# Editing a nanobody against an antibiotic biosynthesis monooxygenase

Target sequence: MFLLVAHFRDDRPDGAAGTGEPEVPSPAELLAAAPECRWLRYARSTEDVRRRVLVAEFGTAADYRAALSPFHVRESVVPWLSTADVAWTGLSEVLLSADGGSVDRHVPTVDPDGG

Starting nanobody (VHH): QVQLVESGGGLVQAGDSLRLSCAASGRNSRNSVNGWFRQALGKEREFVAVIIPALGLTYYTDSVKGRFTISRDNAKNTVYLQMNSLKPEDTAVYYCARTDRPRPISLSTEEFYDYWGQGTQVTVSS

Folding the sequences together gives this model.
Amino acid sequence: MFLLVAHFRDDRPDGAAGTGEPEVPSPAELLAAAPECRWLRYARSTEDVRRRVLVAEFGTAADYRAALSPFHVRESVVPWLSTADVAWTGLSEVLLSADGGSVDRHVPTVDPDGG
Amino acid sequence: QVQLVESGGGLVQAGDSLRLSCAASGRNSRNSVNGWFRQALGKEREFVAVIIPALGLTYYTDSVKGRFTISRDNAKNTVYLQMNSLKPEDTAVYYCARTDRPRPISLSTEEFYDYWGQGTQVTVSS
Repeated sequence: MFLLVAHFRDDRPDGAAGTGEPEVPSPAELLAAAPECRWLRYARSTEDVRRRVLVAEFGTAADYRAALSPFHVRESVVPWLSTADVAWTGLSEVLLSADGGSVDRHVPTVDPDGG
Repeated sequence: QVQLVESGGGLVQAGDSLRLSCAASGRNSRNSVNGWFRQALGKEREFVAVIIPALGLTYYTDSVKGRFTISRDNAKNTVYLQMNSLKPEDTAVYYCARTDRPRPISLSTEEFYDYWGQGTQVTVSS
């Protein structure tokens, strides 16, 4: 079980709000439609509307790569993800999950020294 | 500023392997997106491969999938292109490219990249 987390900031001088641009970028919708994407959330900070976060779940790291492999996905989604704040962006392995009072603990499968 | 220098090109036979290197001078950034392009005589420069280390992703143009592998050594600030099973059609000048400021445009386009190497010639004879 893996989470993609990406943090975005709008550094444009005028900001994006009120410019006619969609609140949800089309790359986020395209990723949400990927068969390997179990669920996705794209959210706006309650404290600063210029800050956005994407969270998406995949079964495996291979499923994550597969979701981003089709040409139309890689040509729009991956460039968009590449604009995220790298210090706070990446794929993480889930150690604890909970759903409706059901709690699951997961043993790590990925070596943290793997560069 | 960042400067990129390619090396490892040369004349080889069809079926041979080569490894190209792209050494970067200046800032080492784990946030970089690095690509390889090639230009055959009389043709436009075309996308070959890209690595996005921050996302753990690599992509290849269809004609090189399964034969070429892009990789990055952060300690050496160097990107590699391992080229196996070379064909005469792979004959070109190979350029490495890099951006530290990705934009929401296609990674396959030259406009995505800010820095370019001088190129290294790869010639594959039959």

The site on the monooxygenase was mostly helical, running from target Y64 and L68 through R74 to T83, with loop residue V86 also taking part. It offered hydrophobic side chains such as V78, P79 and L81 alongside the acidic E75. All three of the nanobody's CDR loops reached it.

Residues are numbered sequentially along each chain, not by an antibody scheme. Every structure and outcome here was computed, not measured. Each mutant carried its edits on the nanobody and was compared with the reference, the best design so far, initially the starting sequence.

## N31R and L57S

Relative to the reference, this mutant was predicted to bind far worse, and it had no reliable placement on the target. N31 in CDR1 had rested against target V86, while L57 in CDR2 had nestled among target Y64, L68 and V78. Serine is a small, polar substitute for leucine in that greasy patch, though putting a charge beside the valine may also have hurt.

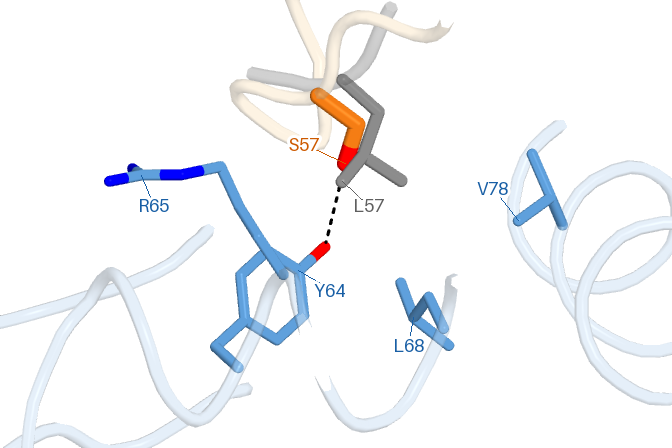
L57S near target Y64, R65, L68 and V78, with the old side chain gray, the new one orange and target residues blue. Only one of the repeated predictions is pictured each time, with dashes for its possible hydrogen bonds; the text goes by what most predictions agree on, which may be fewer bonds.

## V33A and I105Y

The computed call was greatly weakened binding, with no trustworthy docked structure. V33 in CDR1 had only grazed target S82, as I105 in CDR3 had target P79. Such light contacts do not explain the loss; shrinking one side chain and enlarging the other may have disturbed the loops.

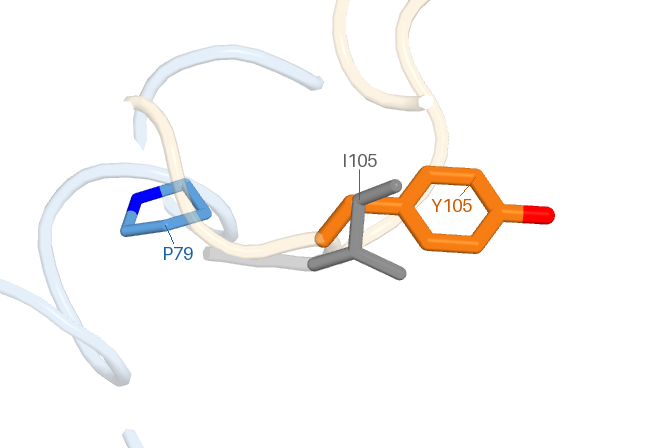
I105Y beside target P79.

## R103S and S106D

According to the prediction, this mutant bound much more weakly than the reference, and its position was uncertain. In CDR3, R103 had brushed target P79 and T83, and S106 had hydrogen-bonded to target E75. Aspartate replaced a hydroxyl donor with a negative charge that could repel the glutamate, although the loss of arginine may have contributed.

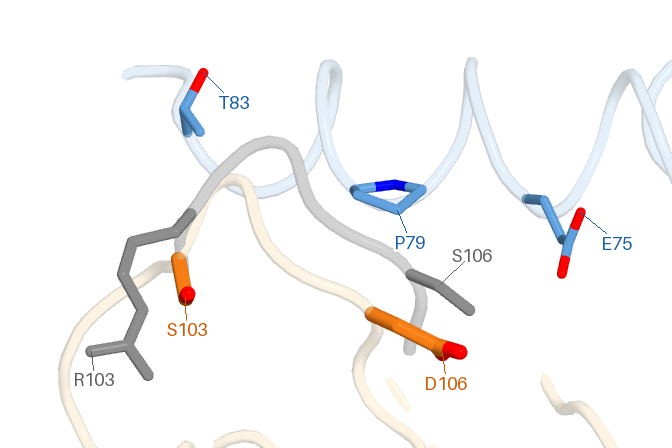
R103S and S106D with target E75, P79 and T83.

## R103E and P104L

This CDR3 pair fell far short of the reference in the model, giving no dependable complex. The edits reversed the charge of R103, lightly touching target P79 and T83, and put a bulkier leucine where P104 had leaned on T83. Either charge or crowding could have been responsible.

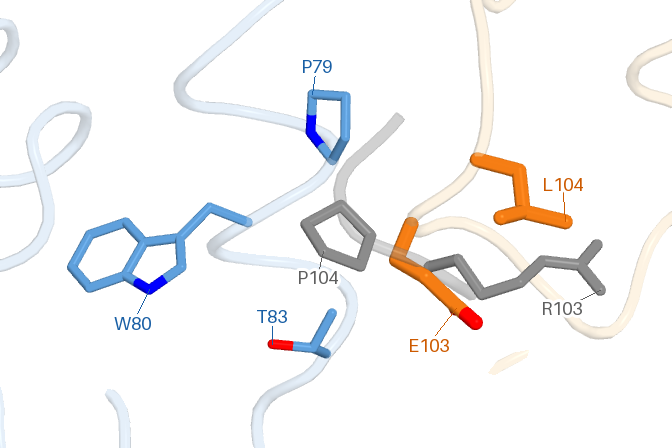
R103E and P104L near target P79, W80 and T83.

## I52T and S106G

Predicted binding dropped sharply, and the nanobody could not be placed with confidence. I52 in CDR2 had skimmed target V78 and S82, and threonine offered less hydrophobic surface. Glycine removed the hydroxyl through which S106 could bond to target E75, a plausible cost that the paired edit left unproven.

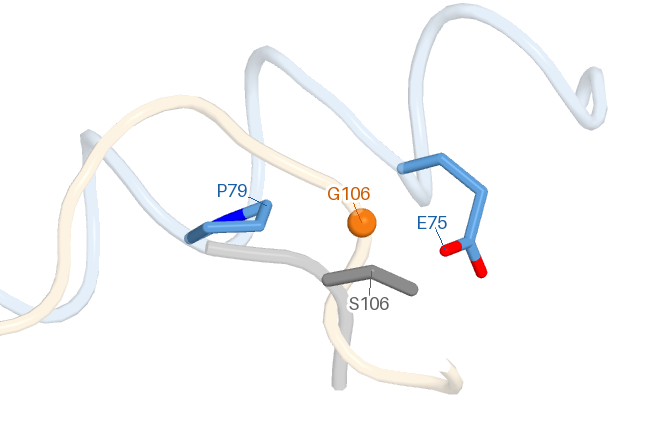
S106G with target E75 and P79.

## I52S and L57I

This mutant probably bound far worse than the reference, with no clear binding geometry predicted. Serine trimmed away most of I52, which had lain at the edge of target V78 and S82. Isoleucine kept position 57 hydrophobic but branches closer to the backbone, so it may have fitted target Y64, L68 and V78 less well.

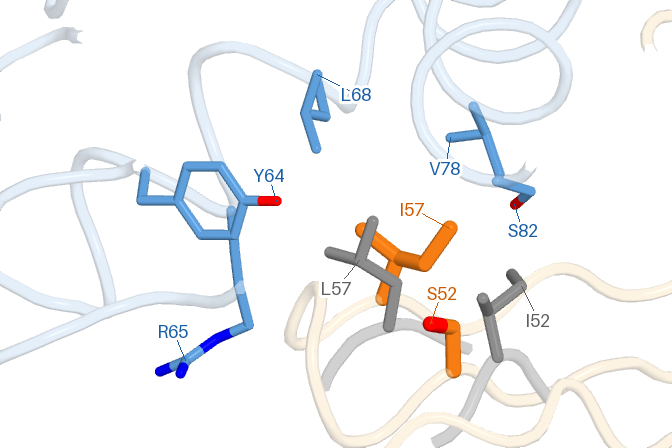
L57I and I52S with target Y64, R65, L68, V78 and S82.

## Y59H and P104G

The model called binding severely weakened and left the docking unresolved. Y59 in CDR2 had hydrogen-bonded to the backbone of target L68 while lying against L68, R74 and V78. The shorter histidine might not span that distance. Glycine, meanwhile, removed the ring of P104 from target T83 and could have loosened CDR3.

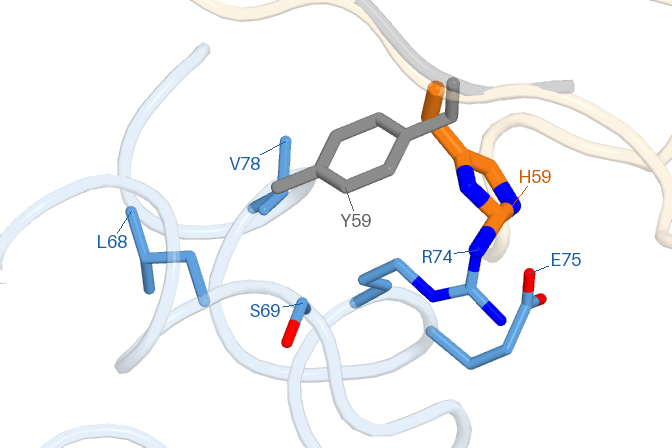
Y59H among target L68, S69, R74, E75 and V78.

## L107P and E110R

The prediction had this CDR3 mutant binding worse than the reference. L107 had covered target V78 and P79, whereas proline kept only V78. Position 110 made no lasting target contact as either residue.

CDR2 suffered too: A54 lost target V86, L57 lost target V78, and Y59 lost its hydrogen bond to target L68. This suggested a shift of the whole interface, perhaps because proline constrained the CDR3 backbone.

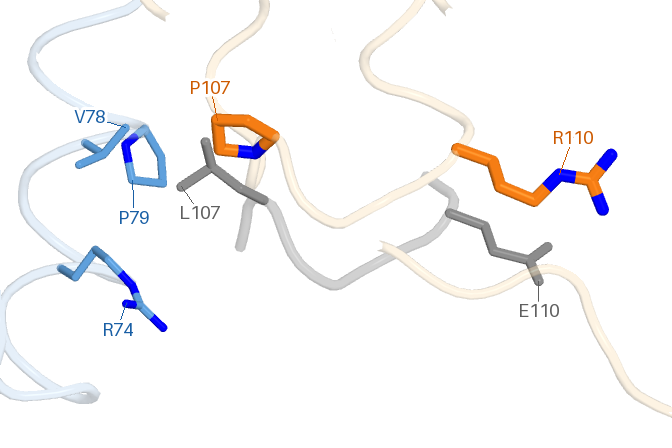
L107P and E110R with target R74, V78 and P79.

## L55Y and P102D

These edits left the mutant far behind the reference in predicted binding, without a credible docked arrangement. L55 in CDR2 had sat against target L81 and made a backbone hydrogen bond with target Y64; tyrosine may have been too large there. Aspartate also brought charge and flexibility where P102 in CDR3 had met target S82.

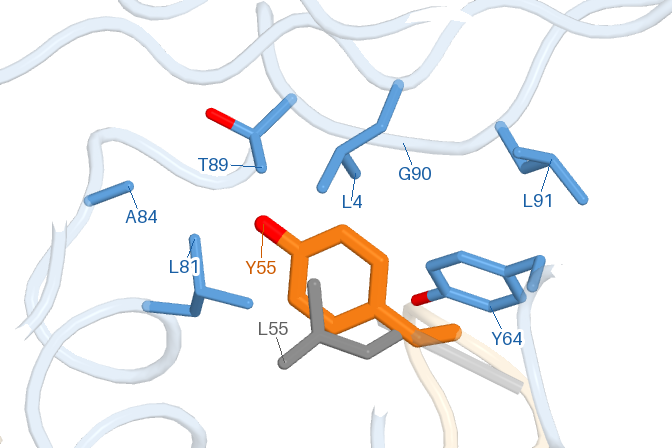
L55Y, with the mutant laid onto the reference's pose, near target L4, Y64, L81, A84, T89, G90 and L91.

## P104D and F112Y

Computed binding stayed about level with the reference. Where P104 had leaned on target T83, aspartate lay against target W80 and hydrogen-bonded to its backbone. Position 112, also in CDR3, went from no stable contact to a faint one with target S82. The new interactions may simply have offset the old, and the reference was kept.

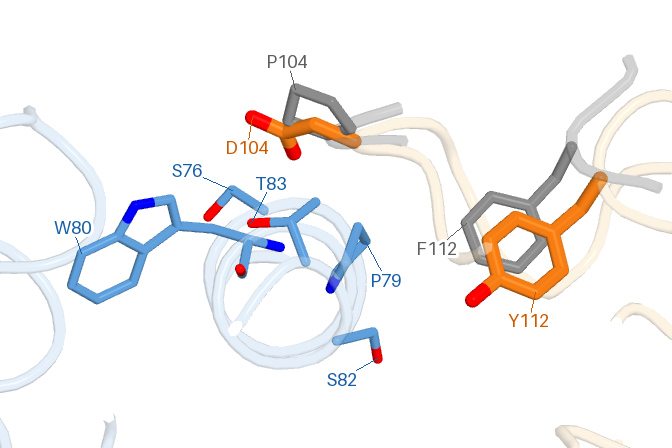
P104D and F112Y with target S76, P79, W80, S82 and T83.

## N31W and P104S

This mutant was predicted to bind better and became the new reference. Tryptophan kept the contact N31 had made with target V86, offering a broader nonpolar face. Serine traded the firm contact of P104 with target T83 for glancing ones with P79, W80 and T83, and L107 lost its hold on target P79. The contacts did not clearly explain the gain or show which edit supplied it.

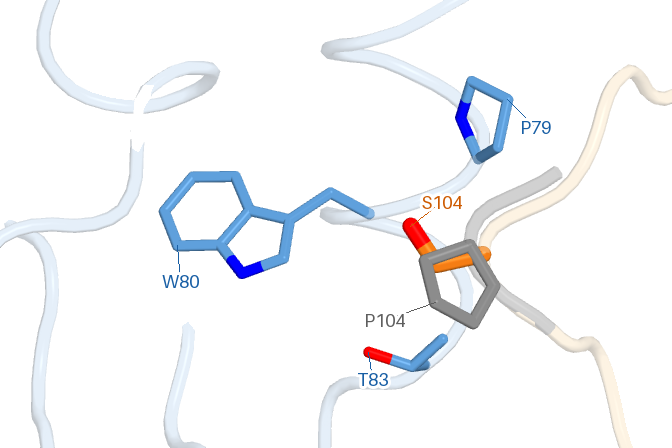
P104S near target P79, W80 and T83.

## L57S and S106E

The computed verdict was a steep loss against the new reference, with no convincing bound orientation. Serine again took leucine away from target Y64, L68 and V78, while glutamate put an acid where S106 had bonded to target E75. Lost hydrophobic contact and charge repulsion were both plausible causes.

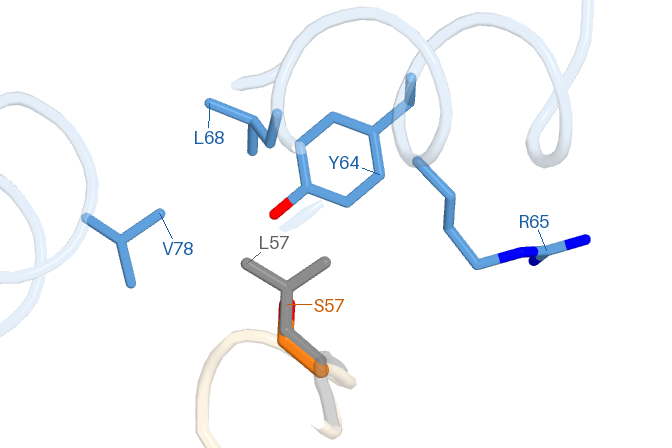
L57S, with the mutant laid onto the reference's pose, near target Y64, R65, L68 and V78.

## N28D and W31N

According to the model, this CDR1 mutant bound much like the reference, which was retained. Position 28 had no persistent target contact before or after, and the restored asparagine met target V86 as tryptophan had. Tryptophan therefore looked dispensable, hinting that P104S had mattered in the earlier gain, though N28D could have masked a loss.

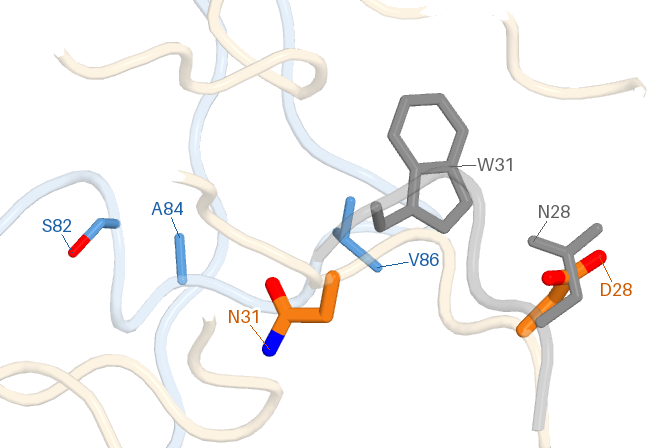
W31N and N28D with target S82, A84 and V86.

## A54S and E111D

This pair outperformed the reference in the prediction and replaced it. Position 54 in CDR2 gained a hydroxyl and stayed against target V86. Position 111 in CDR3 became shorter, kept its charge and still made no regular target contact. No new contact accounted for the improvement; a subtle change in loop shape was one possibility.

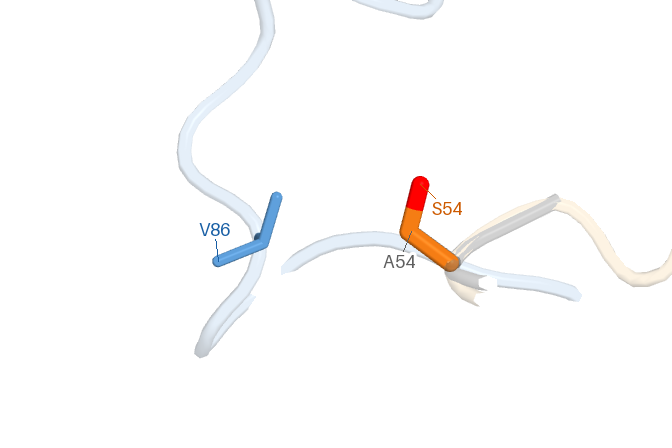
A54S beside target V86.

## R101N and E110L

Predicted binding was essentially flat, so the reference stood. Neither CDR3 position engaged the target consistently, before or after. Removing these opposite charges together preserved the net charge and appeared to matter little to the interface.

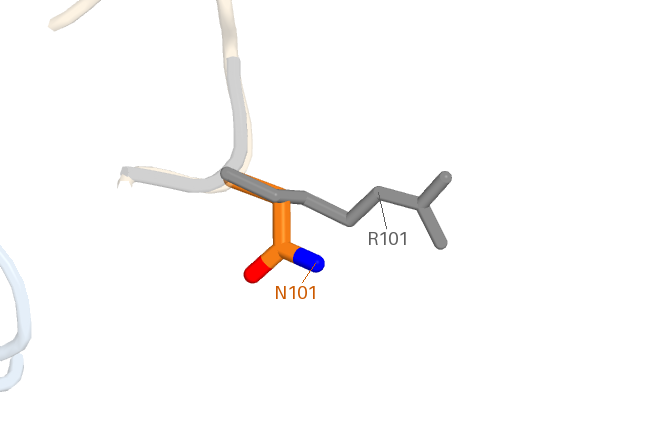
R101N, with no target residue close enough to be drawn.

## The resulting design

The best design carried N31W, A54S, P104S and E111D. It was predicted to bind far better than the starting nanobody, with moderate confidence in the modelled interface.

Final sequence: QVQLVESGGGLVQAGDSLRLSCAASGRNSRWSVNGWFRQALGKEREFVAVIIPSLGLTYYTDSVKGRFTISRDNAKNTVYLQMNSLKPEDTAVYYCARTDRPRSISLSTEDFYDYWGQGTQVTVSS

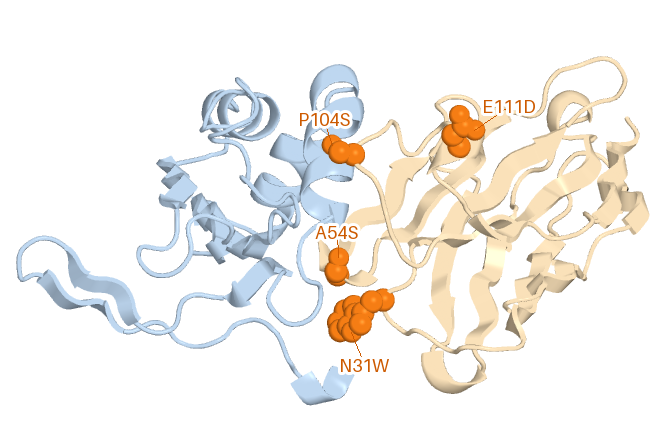
The whole final complex, with the target pale blue, the binder pale orange and side chains that differ from the start as orange spheres.

## What this target wants from a binder

The predictions favored keeping the hydrophobic contacts of CDR2: binder L55 against target L81, L57 against Y64, L68 and V78, and Y59 against R74 and V78. Hydrogen bonds from binder L55 to target Y64 and from Y59 to the target L68 backbone accompanied them. In CDR3, they favored hydroxyls at 106 and 108 for target E75, leucine at 107 for target V78, and proline at 102 for target S82.

There was more freedom around target V86, which accepted asparagine or tryptophan at binder position 31 and alanine or serine at 54. Small polar residues were tolerated at binder position 104. Framework K65 on the binder sat near the like-charged target R74, a possible liability that went untested.

The predictions argued against acids or glycine at binder position 106, proline at 107, and replacing L55, L57 or Y59. Mutants that altered I52 or R103 also fared badly despite those residues' light contacts. Because every edit came with a partner, these are inferences from pairs, and no single edit's effect was established.